Q: The target is a helix-turn-helix transcriptional regulator from Lactobacillaceae.

Target sequence: MNFALINLRNEHKLSQRELGVFVGCSDGTISKIELGKIYPSMELAIKLANFFDITIDELVGRKNEQGRDTLQQKD

Starting nanobody, numbered sequentially along the chain: EVQLVESGGGLVQPGRSLTLSCAASGSKVSLYNMGWYRQAPGKQRELVAAITNVEANAADSVKGRFTISRDNAKNSIYLQMNSLRPEDTALYYCARLRRPDRLYYYWGQGTQVTVSS

A: Every structure and binding outcome here comes from prediction, and none has been measured.

Q: What happens with methionine in place of the nanobody's Asn57 and glutamate in place of Arg99?

A: Computed binding goes down. In the starting design, our template, Asn57 in CDR2 hydrogen-bonds to the backbone of target Val21, while Arg99 in CDR3 grazes target Phe52 and Asp53. The mutant cannot be placed reliably, so its contacts offer no explanation, although a methionine side chain could not make that bond.

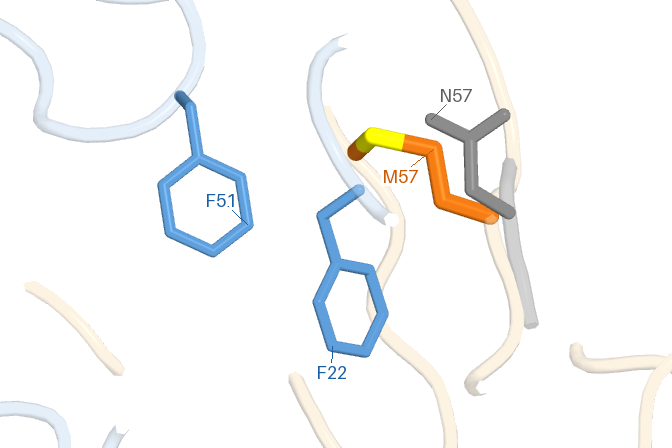
Methionine in place of Asn57, with the template overlaid on the mutant's pose: old side chain gray, new one orange, and target Phe22 and Phe51 blue. Throughout, dashed lines are the polar contacts of just the one model drawn; the description keeps to bonds found in a majority of the models.

Q: What about aspartate in place of Ala50, histidine in place of Arg99 and tyrosine in place of Arg102?

A: This mutant is predicted to bind worse. Ala50 in CDR2 rests against target Val21 and Phe22, and Arg102 in CDR3 forms a salt bridge with target Glu11. No dependable pose emerges, but pressing a charge against that hydrophobic patch is plausibly costly.

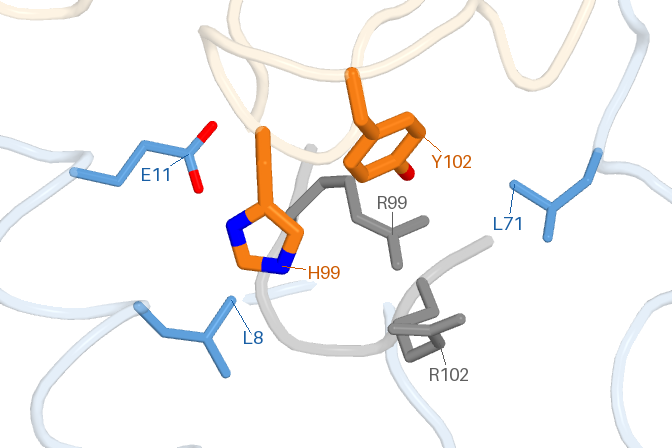
Histidine in place of Arg99 and tyrosine in place of Arg102, with the template overlaid on the mutant's pose and target Leu8, Glu11 and Leu71 drawn.

Q: And glycine in place of Arg98, lysine in place of Arg99 and tryptophan in place of Arg102, all in CDR3?

A: Predicted binding is about the same, so the template stays. Position 98 has no lasting contact either way, and Lys99 is as peripheral as the arginine. Trp102 only brushes target His12, giving up the salt bridge, and binder Glu55 loses its hydrogen bond to the backbone of target Gly24. Neither interaction appears essential.

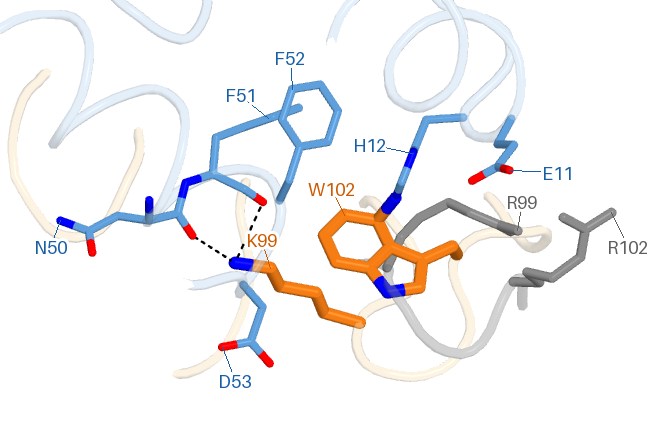
Tryptophan in place of Arg102 and lysine in place of Arg99, with target Glu11, His12, Phe52 and Asp53.

Q: In CDR2, how about valine in place of Ala50, threonine in place of Val54 and aspartate in place of Glu55?

A: These mutations are expected to reduce affinity. In the template, Val54 skims target Asn50 and Glu55 pairs with target Lys47. The mutant's placement is uncertain; valine might crowd target Val21 and Phe22, or the shorter aspartate might reach the lysine poorly.

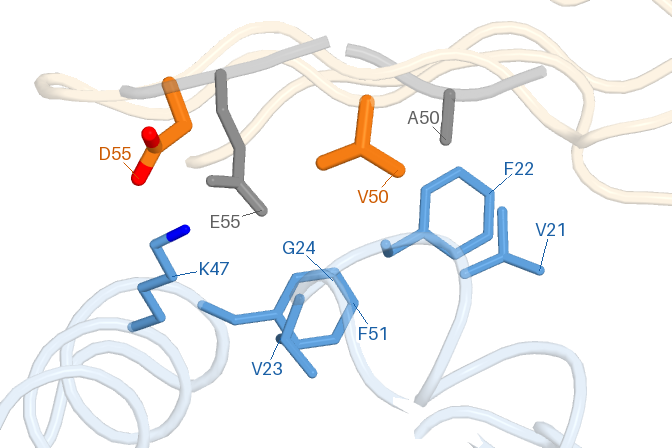
Aspartate in place of Glu55 and valine in place of Ala50, with target Val21, Phe22, Gly24 and Lys47.

Q: What comes of lysine in place of Ala50, valine in place of Glu55 and leucine in place of Tyr105?

A: The combination is predicted to diminish binding. Tyr105 in CDR3 hydrogen-bonds to the backbone of target His12, which leucine's side chain cannot do. Valine also removes the charge facing target Lys47, and lysine brings bulk and charge to the hydrophobic patch. Without a trustworthy pose, any of these could be responsible.

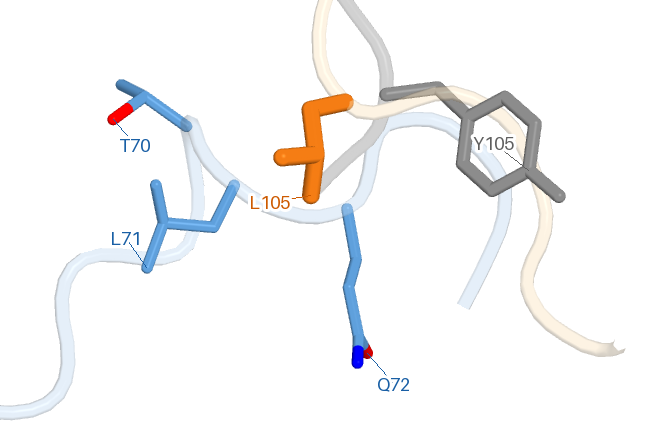
Leucine in place of Tyr105, with the template overlaid on the mutant's pose and target Thr70, Leu71 and Gln72 drawn.

Q: And valine in place of Pro100, with glutamine in place of Tyr105?

A: Computed binding hardly moves, and neither mutation is kept. Val100 loses proline's faint contact with target Asp53, Gln105 stays near target His12 without the hydrogen bond, and binder Arg102 lets go of target Glu11. That salt bridge again looks dispensable.

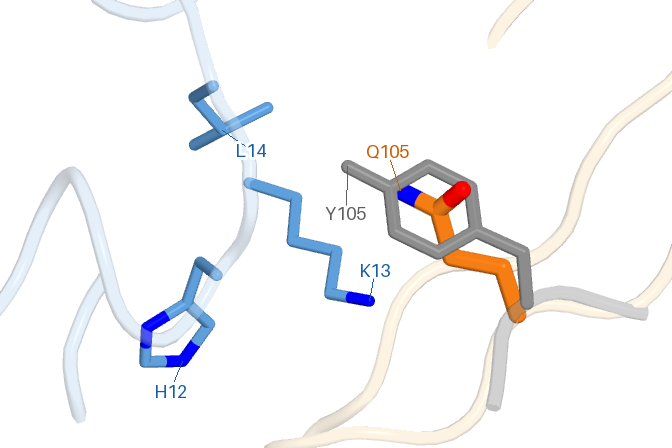
Glutamine in place of Tyr105, with target His12, Lys13 and Leu14.

Q: What about isoleucine in place of Arg99 and glycine in place of Leu103?

A: This pair is predicted to boost binding greatly, and the mutant becomes the template. Where arginine only grazes the surface, Ile99 nestles against target His12 and Phe52. Leu103 has no stable contact, whereas Gly103 makes a backbone-to-backbone hydrogen bond with target Glu11. Binder Glu55 loses its bond to target Gly24. A hydrophobic side chain probably suits those rings, and glycine may let CDR3 approach more closely, but their contributions cannot be separated.

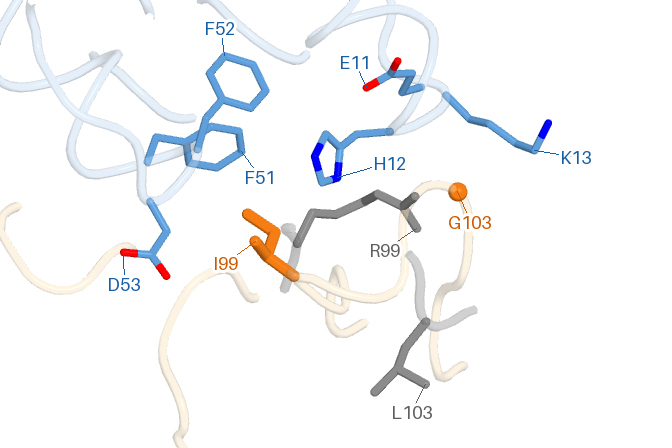
Isoleucine in place of Arg99 and glycine in place of Leu103, with target Glu11, His12 and Phe52.

Q: How does tyrosine in place of Asn33 fare, with leucine in place of Asn57?

A: Computed binding goes down sharply. The template's Asn33, in CDR1, lies against target Phe51, and its Asn57 bonds to the backbone of target Val21. The mutant has no convincing placement, so one can only infer that tyrosine may be too large or that leucine misses the hydrogen bond.

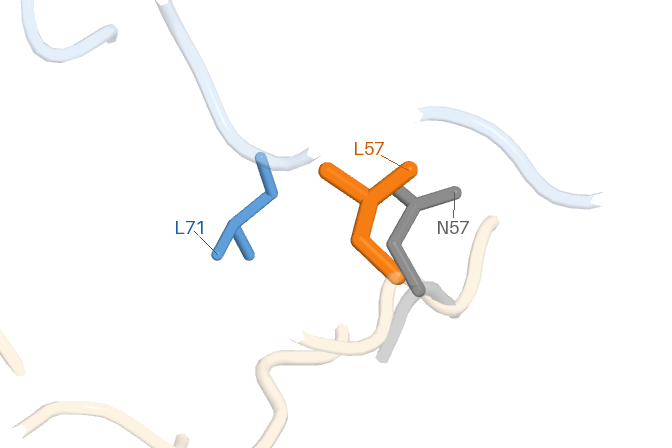
Leucine in place of Asn57, with the template overlaid on the mutant's pose and target Leu71 drawn.

Q: And glutamate in place of Asn33, with arginine in place of Ile99?

A: The mutant is predicted to bind far worse. Both mutations put charges where the template meets aromatic rings: target Phe51 for Asn33, and target His12 and Phe52 for Ile99. That mismatch is a reasonable guess, as the new contacts are too uncertain to read.

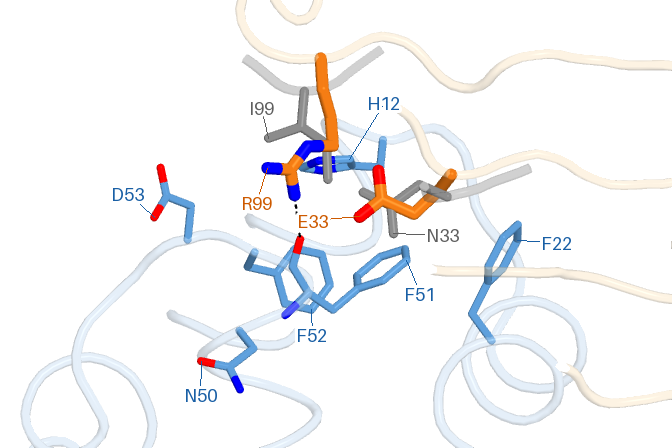
Arginine in place of Ile99 and glutamate in place of Asn33, with target His12, Phe22, Phe51 and Phe52.

Q: What happens with valine in place of Leu97 and tyrosine in place of Arg102?

A: They are expected to reduce affinity greatly. Leu97 in CDR3 reaches target Leu14 and Phe51, while the shorter valine meets target Phe22 instead. Tyr102 keeps only a glancing contact with target Glu11. Since that salt bridge is lost harmlessly in earlier mutants, the altered hydrophobic fit seems the likelier cause, though tyrosine may contribute.

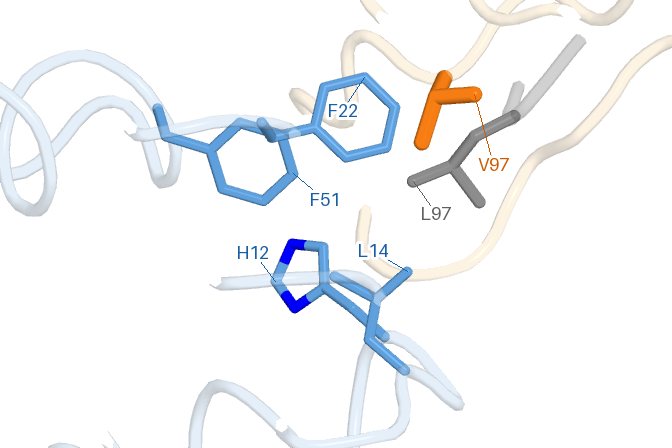
Valine in place of Leu97, with target His12, Leu14, Phe22 and Phe51.

Q: How about histidine in place of Asn33 and asparagine in place of Arg98?

A: Computed binding goes up, making this the template. His33 keeps the contact with target Phe51, hydrogen-bonds to its backbone and also leans on target Phe22. Asn98 drops a marginal contact with target His12. Elsewhere, binder Thr52 and Leu97 lose their packing against target Phe22 and Leu14, respectively. Histidine's compact, polar ring plausibly explains the gain, though it is not tested alone.

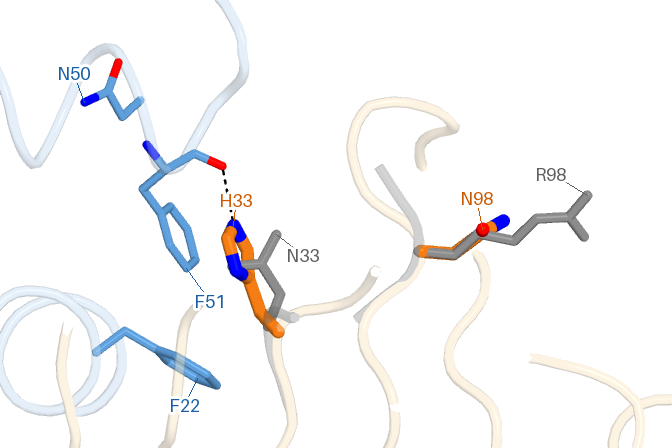
Histidine in place of Asn33 and asparagine in place of Arg98, with target Phe22, Asn50 and Phe51.

Q: And leucine in place of Ile51, with asparagine in place of Arg102?

A: Expected affinity is essentially unchanged, and the template stays. Either residue at CDR2 position 51 merely skims target Phe22. Arg102 by now only brushes target Glu11 and His12, so asparagine has little to lose. Binder Asn57 gains a bond to the backbone of target Phe22, without evident benefit.

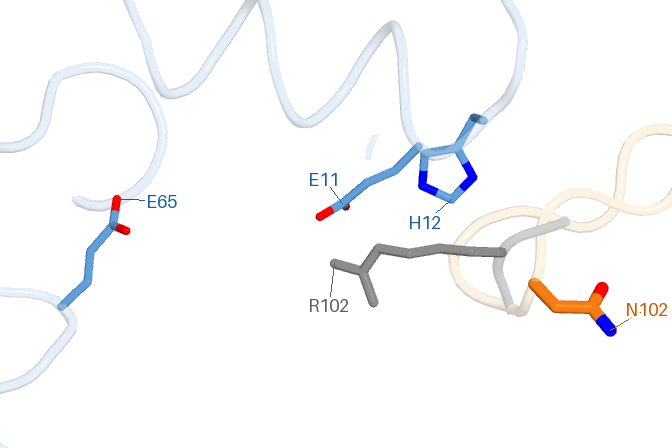
Asparagine in place of Arg102, with target Glu11, His12 and Glu65.

Q: What of isoleucine in place of Leu97 and alanine in place of Gly103?

A: This mutant is predicted to bind worse. Leu97 sits against target Phe22 and Phe51, but isoleucine retains only Phe22. Ala103 loses glycine's light contact with target Glu11 and Lys13. Branching nearer the backbone at 97, or a stiffer loop at 103, may outweigh a new backbone hydrogen bond from binder Ile99 to target His12.

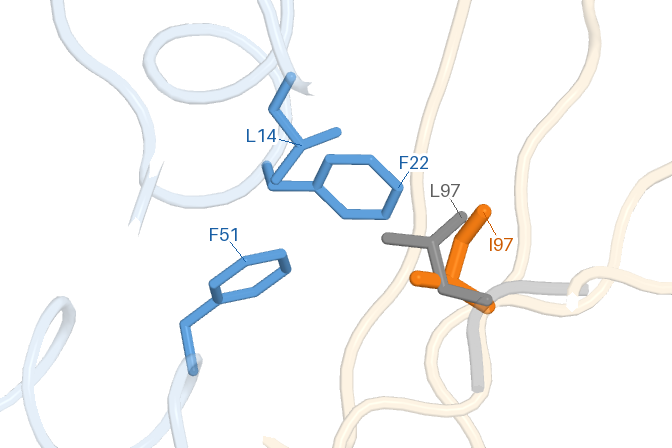
Isoleucine in place of Leu97, with target Leu14, Phe22 and Phe51.

Q: What about arginine in place of Pro100, lysine in place of Arg102 and arginine in place of Tyr105?

A: Together they are expected to enhance affinity, and all three enter the template. Proline makes only faint contacts, but Arg100 forms a salt bridge with target Asp53, bonds to the backbone of target Thr70 and Leu71, and lies along target Gln72 and Gln73. Arg105 keeps the bond to target His12's backbone, adds another to target Lys13's, and pairs with target Glu18. Lys102 remains peripheral.

Hydrogen bonds also appear from binder Tyr37, Asn57 and Ile99 to target Glu18, Phe22 and His12, respectively, though Asn57 no longer packs against target Val21. The arginines probably help by reaching both acidic side chains and backbone carbonyls, but neither is tested separately.

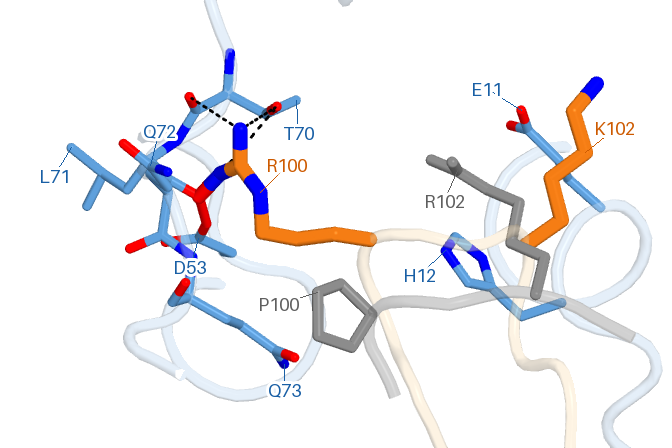
Arginine in place of Pro100 and lysine in place of Arg102, with target Glu11, His12, Asp53 and Thr70 through Gln73.

Q: And tyrosine in place of Asn57, lysine in place of Ile99 and histidine in place of Arg100?

A: That set is predicted to diminish binding. Tyr57 trades asparagine's backbone bonds for contact with target Phe22, Val23 and Gly24 and a hydrogen bond to target Lys47. Lys99 and His100 both disengage, and binder Arg105 loses its bond to target His12. These CDR3 losses probably outweigh the new contacts.

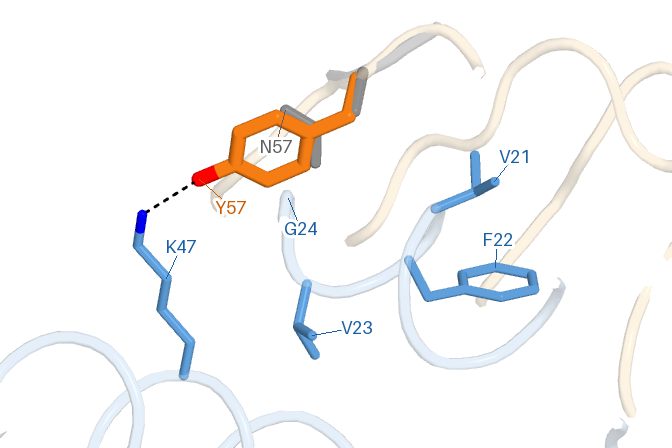
Tyrosine in place of Asn57, with target Val21 through Gly24 and Lys47.

Q: How about alanine in place of Asn57 and tryptophan in place of Arg105?

A: Computed binding goes down steeply. Ala57 cannot keep the bonds to the backbone of target Val21 and Phe22. Trp105 settles against target Leu14 and Phe22, sacrificing arginine's hydrogen bonds and salt bridge, while binder Leu97 loses target Phe22. Binder Lys102 and Gly103 gain polar contacts with target Glu11, apparently too little to compensate.

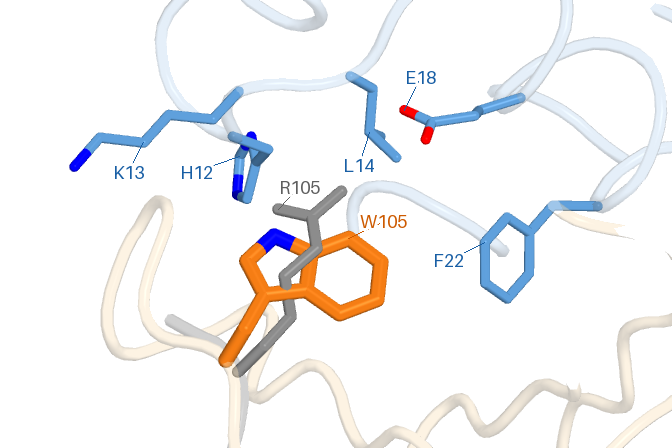
Tryptophan in place of Arg105, with target His12, Lys13, Leu14, Glu18 and Phe22.

Q: Which design comes out best overall?

A: The template carrying His33, Asn98, Ile99, Arg100, Lys102, Gly103 and Arg105, which is predicted to bind far better than the start and has a confidently modelled interface.

Its sequence: EVQLVESGGGLVQPGRSLTLSCAASGSKVSLYHMGWYRQAPGKQRELVAAITNVEANAADSVKGRFTISRDNAKNSIYLQMNSLRPEDTALYYCARLNIRDKGYRYWGQGTQVTVSS

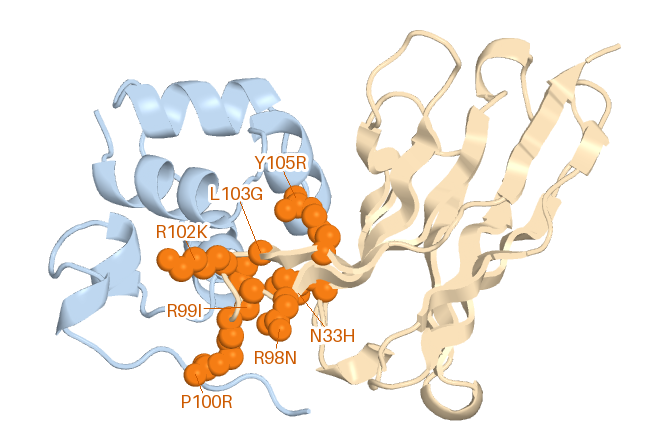
The whole final complex, with the target pale blue, the binder pale orange and side chains that differ from the start as orange spheres.

Q: What does this target want from a binder?

A: The predictions favor a close fit to the target's Phe22, Phe51, Phe52 and His12, supplied by a polar ring at binder position 33, leucine at 97 and isoleucine at 99. The binder's small Ala50 and framework Leu47 cover target Val21 and Phe22. Around this patch, they favor Asn57 for bonding to the target's backbone, and complementary charges: binder Glu55, Arg100 and Arg105 opposite target Lys47, Asp53 and Glu18, respectively. Glycine seems to suit 103, while 98 and 102 accept several side chains.

Because the mutations come in groups, each preference is an inference. With that caution, the predictions argue against bulk or charge at 50, charge at 99, valine or isoleucine at 97, tyrosine or glutamate at 33, leucine or tryptophan at 105, and replacing Glu55 or Asn57.